# Side-chain swaps in an antibody against a Flavobacteriaceae immunity protein

The target is immunity protein 50 of a polymorphic toxin system from Flavobacteriaceae, possibly just one domain of it: MQDSNVVSRIELLIRKDNSTEKSFVLSQCDYSFNMDYYTEEKKPIDVNFSGTTKMVNDPIFIEWISNQPGEWSGYAKVFHREQETPSISLVFNKATVVSFSQSFSEYNSHSDAYFSMILKDVTFNDVKLH

The starting binder is an antibody Fv: VH: QVQLQESGAEVMKPGASVKISCKATGYTFTDYNMEWVKQRPGHGLEWIGEIVIDDGEPYYNEKFKGKATFTADTSSNTAYMQLSSLTSEDSAVYYCARAVFILQYWGQGTTLTVSS VL: DIELTQSPATLSVTPGDSVSLSCRASQSVSMFLHWYQQKSHESPRLLIKYTDNLASGIPSRFSGSGSGTDFTLSINSVETEDFGMYFCQQSLSIFLTFGGGTKLEIK

Modelled complex:
């Protein structure tokens, strides 16, 4: 009944350095926050982020997994139908890819790449997470 | 090296239609959107809309709905914008630009002159 | 639509001066504000992306700052090749918009 609850677009940008970045339109994503309730030490809140993109001939995810120190930055935006601005904005200064997989099928005209990553130093909808 | 090559300048009469092309080289055409921008002296830059090349879905600025139509041909790596029912208000320079979110690479511009 | 208002409309300076150009958004665009330069008879060129990230090949005399609704492009020690038009553009919205531009001209 509220068509505005349908996701219409998911944008992901990852940036290796000031001169190198790649942008993706994702078909789905999810995120979660992990809190450590059992320690008195205040720790930054990390965000687990995963998503699906169509297979691209771009080695950036493989480069990211194979040799990155975790200095990659970027953002994700989720837009809902009939909204001009994103309902969810994740801006991160560090990201580490935890997994990357692709699937192929001889009877499917689409091949999807699945990835997961840990985001650090995150701002969620203009709220800085610690 | 990314390059966007637009079709040449056009002189058209009111009421006609014109189709401007934008040929892309130096990257995987289907990985990026193509944006279209209008520039008139005294009016600055106006975003006409974009086409998501991968699925062919166009998105138009409301001001240009019914005026502009976007298409793309992935076999020739060429995006097209058709402008219909031309008036003198359509006289402008038209740019294509490659974006996902920022307009990093621009075509050279196509000058359209509509006069009787 | 998110409106971007640039000021001043025209800025007359002597080479060697340092200048600041303003862009104000009608609502917050977070850090999704970009700057372009356009010289006479040329296509726009990306200068600054995401508020303060210098685009590839752009001289370090250009810098950007701001957040939310108020943004500034700064040029330290203007050179003769810097004269022309400067536009801001927001990409928070799926519908992109540009500012009206600031003309930087020789005094």
């Amino acid at each position: 009944m509220q068509d505005s609850n349908v996701v219409s677009r998911i944008e992901l940008l990852i940036r290796k350095d000031n001169s190198t970045e790649k942008s993706f339109v994702l078909s789905q994503c999810d995120y979660s926050f992990n809190m450590d309730y059992y320690t008195e030490e205040k720790k930054p809140i990390d965000v687990n982020f995963s998503g699906t993109t169509k297979m691209v001939n771009d080695p950036i995810f493989i480069e990211w997994i194979s040799n990155q120190p975790g200095e990659w930055s970027g953002y994700a935006k989720v837009f809902h139908r009939e909204q001009e601005t994103p309902s969810i904005s994740l801006v991160f200064n560090k990201a580490t890819v935890v997994s990357f997989s692709q699937s192929f099928s001889e009877y499917n005209s689409h091949s999807d790449a699945y990835f997961s990553m840990i985001l650090k130093d995150v701002t969620f909808n203009d709220v800085k997470l610690h | 090296q990314v390059q966007l090559q637009e079709s040449g300048a056009e002189v058209m009469k009111p009421g006609a239609s014109v189709k401007i092309s934008c040929k892309a080289t130096g990257y995987t055409f289907t990985d990026y959107n193509m944006e279209w921008v209008k520039q008139r002296p005294g009016h600055g830059l106006e975003w006409i809309g974009e086409i998501v090349i991968d699925d062919g879905e166009p998105y138009y600025n409301e001001k240009f709905k019914g005026k502009a139509t976007f298409t793309a041909d992935t076999s020739s790596n060429t995006a097209y914008m058709q402008l219909s029912s031309l008036t003198s208000e359509d006289s402008a320079v038209y740019y294509c630009a490659r974006a996902v979110f920022i307009l990093q690479y621009w075509g050279q511009g196509t000058t359209l002159t509509v006069s009787s | 639509d998110i409106e971007l208002t640039q000021s001043p409309a025209t800025l007359s300076v002597t080479p060697g001066d340092s200048v600041s150009l303003s862009c104000r958004a009608s609502q917050s665009v977070s850090m999704f504000l970009h700057w372009y330069q356009q010289k006479s008879h040329e296509s726009p060129r990306l200068l600054i992306k995401y508020t303060d990230n210098l685009a590839s090949g752009i001289p370090s005399r250009f810098s950007g700052s701001g957040s939310g609704t108020d943004f500034t492009l700064s040029i330290n020690s203007v050179e003769t090749e810097d004269f022309g038009m400067y536009f801001c553009q927001q990409s928070l919205s799926i519908f992109l918009t540009f500012g009206g531009g600031t003309k930087l001209e020789i005094k």

The site spans the target's strands, including R9, E11, L13, S23, Y75 and K77, and nearby loops, including N18 and E84 to P86. Antibody residues carry the label HC (heavy chain) or LC (light chain), and unlabelled residues belong to the target. Numbering runs sequentially along each chain rather than following an antibody scheme.

All the structures and binding changes here are computed predictions, and none has been checked by measurement. Each design is built on, and compared with, the best one so far, called the baseline.

## Design 1: LC N53I and LC I94L

LC N53, in CDR-L2, hydrogen-bonds to the target's N18. LC I94, in CDR-L3, rests against R9 and F79 and makes a backbone hydrogen bond with E84.

Predicted binding is stronger, and this becomes the baseline. LC I53 trades the hydrogen bond for packing against N18, LC L94 keeps the isoleucine's contacts, and LC S28 gains a hydrogen bond to D126. Exposed hydrogen bonds compete with water, so nonpolar contact may serve as well at N18, or leucine may fit better beside F79. Neither swap can be credited alone.

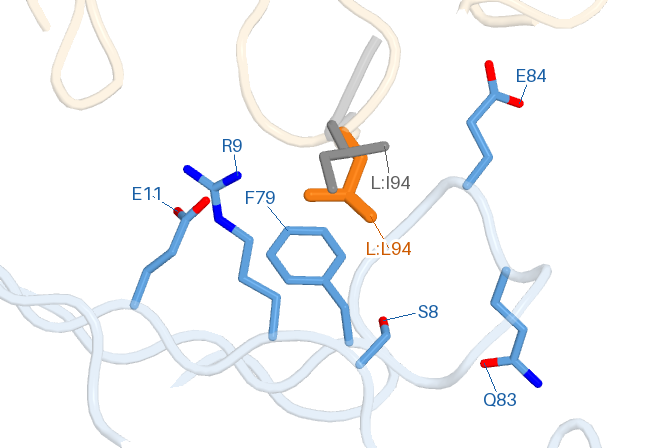
LC I94L near the target's R9, F79 and E84, with the old side chain gray, the new one orange and target residues blue. Each close-up shows one of several predicted models, with close polar atoms joined by dashes; a bond that most other predictions lack is treated as absent in the text.

## Design 2: HC V100G

HC V100, in CDR-H3, leans on the target's S23. Glycine removes its side chain altogether.

The result is a better predicted binder and the new baseline. HC G100 only grazes L13 and S23, but its neighbor HC F101 now also packs against L13 and V25. The extra room or backbone freedom probably lets that ring settle onto the hydrophobic side chains.

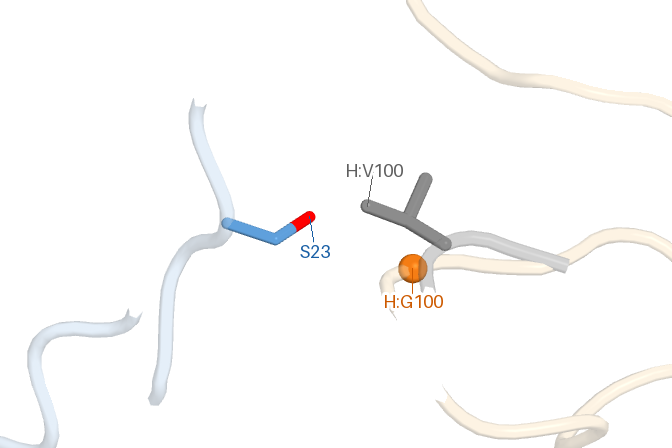
HC V100G beside the target's S23.

## Design 3: HC F101Y and LC I53V

HC F101 lies across E11, L12, L13, S23, V25 and Y75, and tyrosine adds a hydroxyl to its ring. LC I53 touches R15 and N18, and valine is one carbon smaller.

Predicted binding is much weaker, so the baseline stands. HC Y101 hydrogen-bonds to R9 and keeps only E11 as a packing partner. LC V53 hardly reaches N18, and LC Y50 loses its hydrogen bond to Y75. New contacts from LC F32 to V91 and from the LC L54 backbone to N18 do not compensate. The hydroxyl may draw the ring off its hydrophobic bed, though the smaller valine could share the blame.

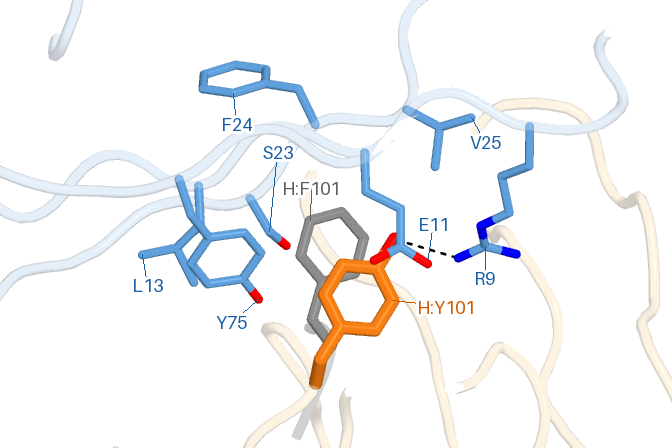
HC F101Y among the target's R9, E11, L13, S23, V25 and Y75.

## Design 4: HC F101E and LC S30K

The same broadly packed phenylalanine becomes an acid. LC S30, a CDR-L1 residue that just brushes D126, becomes lysine.

By the model, this design is far less likely to bind, and both swaps are dropped. HC E101 forms a salt bridge with K77 and both packs and hydrogen-bonds with Y75, but it sits near the like charge of E11. LC K30 hydrogen-bonds to S89, while the LC Y50 bond to Y75 disappears. As with tyrosine, new polar contacts seem a poor trade for the phenylalanine's packing, although the lysine's part is unknown.

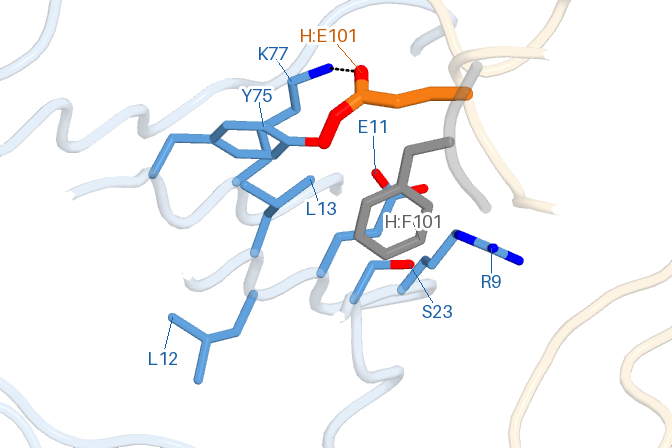
HC F101E with the target's E11, L13, Y75 and K77.

## Design 5: HC G100P

HC G100 makes only glancing contact with L13 and S23. Proline replaces the most flexible residue with the most constrained.

Predicted binding is weaker, and glycine stays. HC P100 still skims S23, so the contacts explain little. Since glycine beats both valine and proline, this position probably needs minimal bulk or a backbone shape that the others adopt less easily.

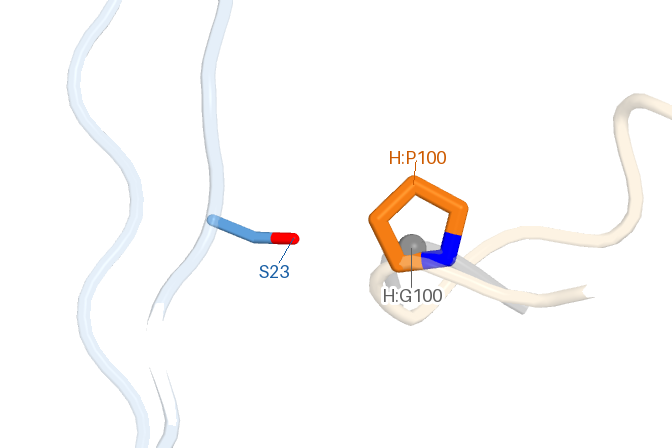
HC G100P next to the target's S23.

## Design 6: LC K49E and LC I53F

The framework residue LC K49 forms a salt bridge with E21 and hydrogen-bonds to the N18 backbone, and glutamate reverses its charge. LC I53, packed against R15 and N18, becomes aromatic.

This is a much poorer predicted binder, and it is set aside. LC E49 finds a salt bridge with R15 but also lies close to the negative E21. LC F53 makes only faint contact with R15 and N18, and LC Y50 again loses its bond to Y75. Charge repulsion, a badly fitting ring or both could be responsible.

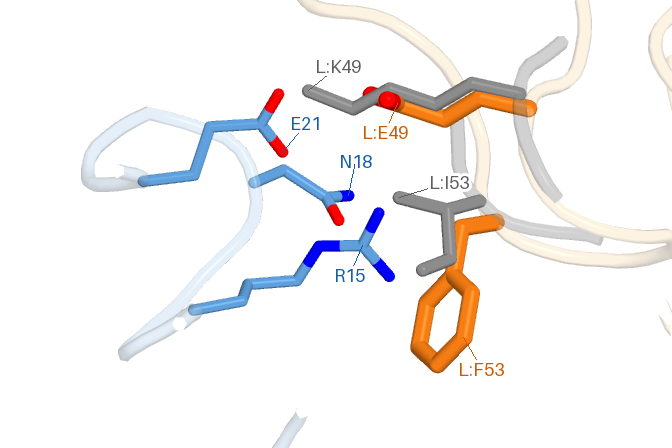
LC K49E and LC I53F near the target's R15, N18 and E21.

## Design 7: LC Y50I and LC L92I

LC Y50, in CDR-L2, packs against R15 and Y75 and hydrogen-bonds to the latter. LC L92, in CDR-L3, rests on T85 and P86.

Predicted binding becomes far weaker, leaving the baseline in place. LC I50 has no lasting contact with the target, and LC I92 packs only on P86. HC F101 also loses its hold on E11, S23 and V25. Isoleucine lacks tyrosine's reach and hydroxyl, which plausibly unsettles the wider interface, but LC L92I may contribute too.

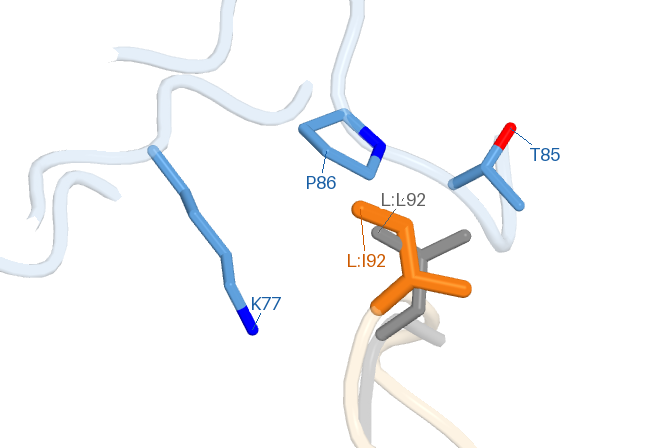
LC L92I with the target's K77, T85 and P86.

## Design 8: HC N33L and HC D54E

HC N33, in CDR-H1, is only just in contact with R9. HC D54, in CDR-H2, forms a salt bridge with the target's K54.

The model makes this design more likely to bind, and it takes over as the baseline. HC L33 lightly touches R9 and V25, while HC E54 packs against K54 and M55 in place of the salt bridge. Elsewhere, HC T28 meets N57, HC V52 meets V25, and HC Y59 hydrogen-bonds to the S8 backbone. A longer acid and a greasier HC 33 may together seat the heavy chain more closely, though their shares cannot be separated.

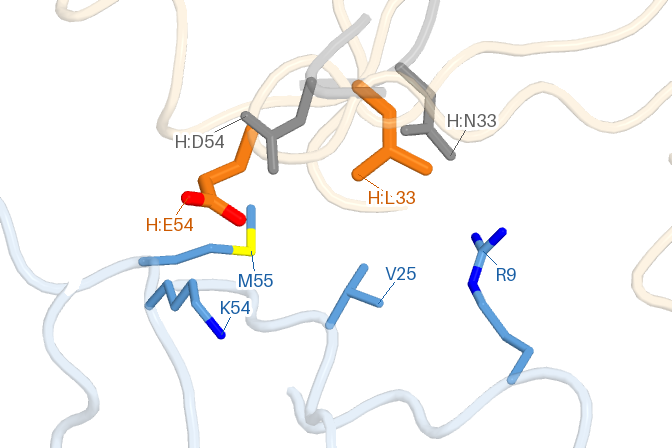
HC D54E and HC N33L with the target's R9, V25, K54 and M55.

## Design 9: HC Y32I and LC F32L

HC Y32, in CDR-H1, has no consistent target contact. LC F32, in CDR-L1, lies against Y75 and K77.

Predicted binding is much weaker, and neither swap is kept. HC I32 remains out of contact, and LC L32 retains Y75 but loses K77. HC L33 now packs on V25, but HC T28 leaves N57, LC M31 leaves V91, and the LC Y50 bond to Y75 breaks. A flat ring probably suits the neighboring tyrosine and lysine better than leucine does, although HC Y32 could matter by supporting its own loop.

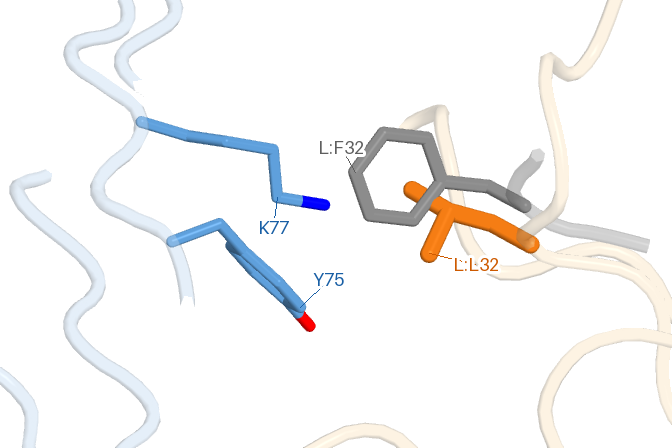
LC F32L beside the target's Y75 and K77.

## Design 10: LC L92Y and LC S93T

LC L92 packs on T85 and P86 and hydrogen-bonds through its backbone to K77. LC S93 sits against E84 and hydrogen-bonds to that residue's backbone.

Predicted binding is about the same, so the baseline holds. LC Y92 reproduces the leucine's contacts. LC T93 loses the hydrogen bond but packs against both E84 and T85, which may be an even trade.

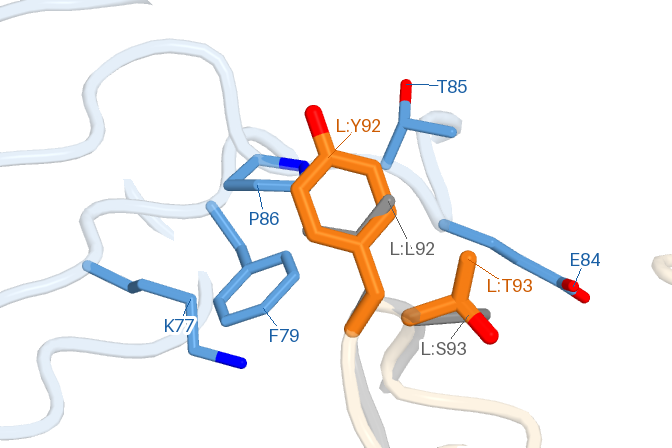
LC L92Y and LC S93T near the target's K77, E84, T85 and P86.

## Design 11: LC M31I and LC L92Y

LC M31, in CDR-L1, touches V91. Its swap is paired with tyrosine in place of LC L92, over T85 and P86.

The design is neither a better nor a poorer predicted binder, and the baseline remains. Both new residues keep the old contacts, suggesting that either hydrophobic side chain serves at V91. HC T28 and HC E54 lose their packing on N57, K54 and M55, so those contacts may be dispensable.

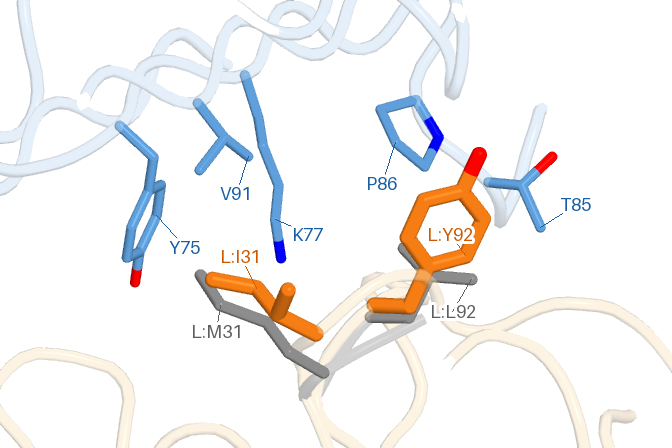
LC L92Y and LC M31I with the target's K77, T85, P86 and V91.

## Design 12: LC V29I and LC L92Y

LC V29, in CDR-L1, makes no steady contact with the target. LC L92, on T85 and P86, again becomes tyrosine.

By the model, binding is about as likely as before, and the swaps are not adopted. LC I29 stays off the target, LC Y92 keeps the leucine's partners, and HC D31 gains packing on K22. An extra carbon away from the interface apparently offers little.

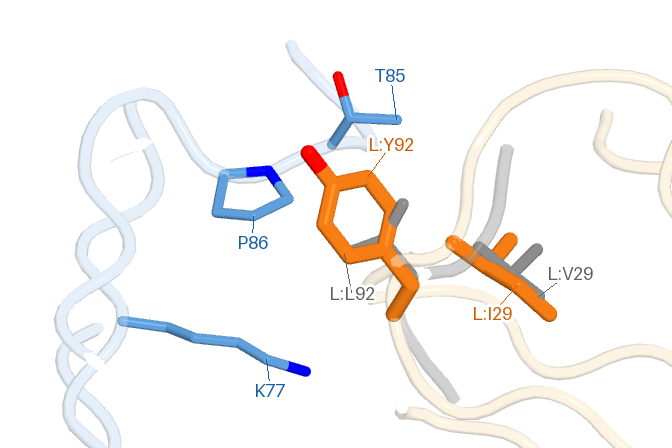
LC L92Y and LC V29I, shown with the target's K77, T85 and P86.

## Design 13: HC V52I and LC L92Y

HC V52, in CDR-H2, packs against V25. It grows by one carbon, while tyrosine replaces LC L92 at the T85 and P86 loop.

Predicted binding is essentially unchanged, as is the baseline. HC I52 still meets V25 and LC Y92 preserves its position's contacts, though HC Y59 loses its bond to S8. With several partner swaps giving the same result, LC Y92 looks tolerated rather than helpful.

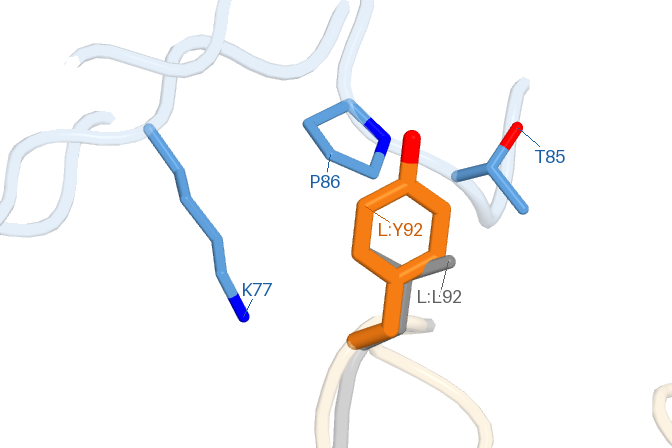
LC L92Y near the target's K77, T85 and P86.

## Design 14: LC S91T

LC S91, in CDR-L3, hydrogen-bonds to K77 through its backbone. Threonine adds a methyl group.

This is an equally good predicted binder, and serine is retained. LC T91 makes the same bond, as expected of a contact that does not use the side chain.

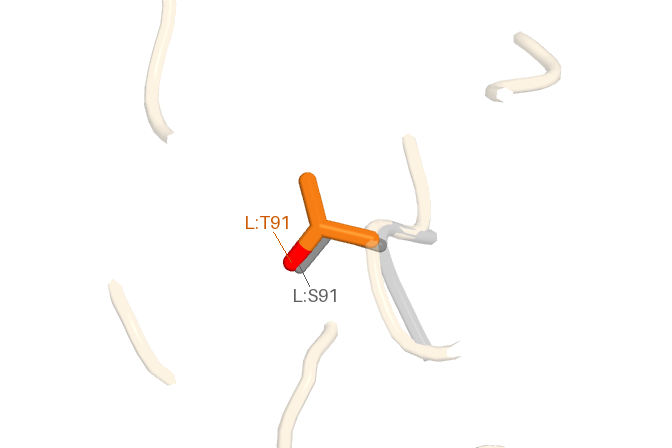
LC S91T, with no target residue near enough to be drawn.

## The final design

The best overall is design 8, carrying HC N33L, HC D54E, HC V100G, LC N53I and LC I94L. Its predicted binding is far stronger than the starting antibody's, and its interface is modelled with confidence.

Its sequence is: VH: QVQLQESGAEVMKPGASVKISCKATGYTFTDYLMEWVKQRPGHGLEWIGEIVIEDGEPYYNEKFKGKATFTADTSSNTAYMQLSSLTSEDSAVYYCARAGFILQYWGQGTTLTVSS VL: DIELTQSPATLSVTPGDSVSLSCRASQSVSMFLHWYQQKSHESPRLLIKYTDILASGIPSRFSGSGSGTDFTLSINSVETEDFGMYFCQQSLSLFLTFGGGTKLEIK

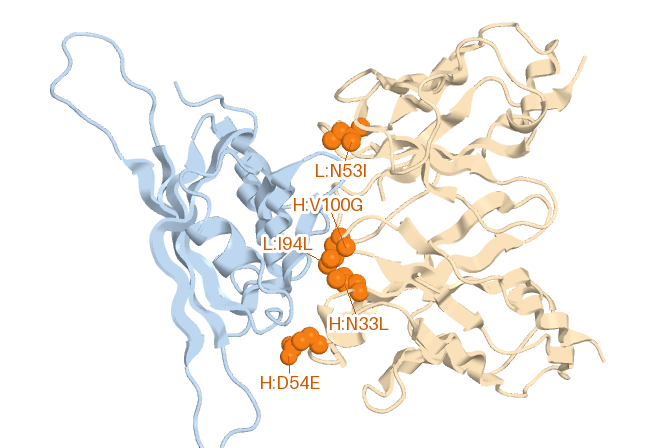
The final complex, with the target pale blue, the antibody pale orange and side chains that differ from the start as orange spheres.

## What this target wants

The predictions favor an aromatic center: HC F101 over L13 and V25, with glycine at HC 100 beside it, and LC Y50 and LC F32 around Y75. Every large predicted loss comes with losing the hydrogen bond between LC Y50 and Y75, though that may be a symptom rather than the cause.

Around this center, the favored design matches charges, with HC E50 facing R9, HC D31 facing K22 and LC K49 facing E21. It places isoleucine at LC 53 against N18, leucine at LC 94 against R9 and F79, leucine at HC 33 near V25, and glutamate at HC 54 along K54 and M55. Its CDR-L3 backbone hydrogen-bonds to K77 and E84. Modest changes appear tolerated at HC 52 and at LC 29, 31, 91 and 93, as does tyrosine at LC 92.

The predictions argue against valine or proline at HC 100. Less certainly, because these swaps come in pairs, they also disfavor polar groups at HC 101, aliphatic replacements for LC Y50 or LC F32, an acid at LC 49, and valine or phenylalanine at LC 53.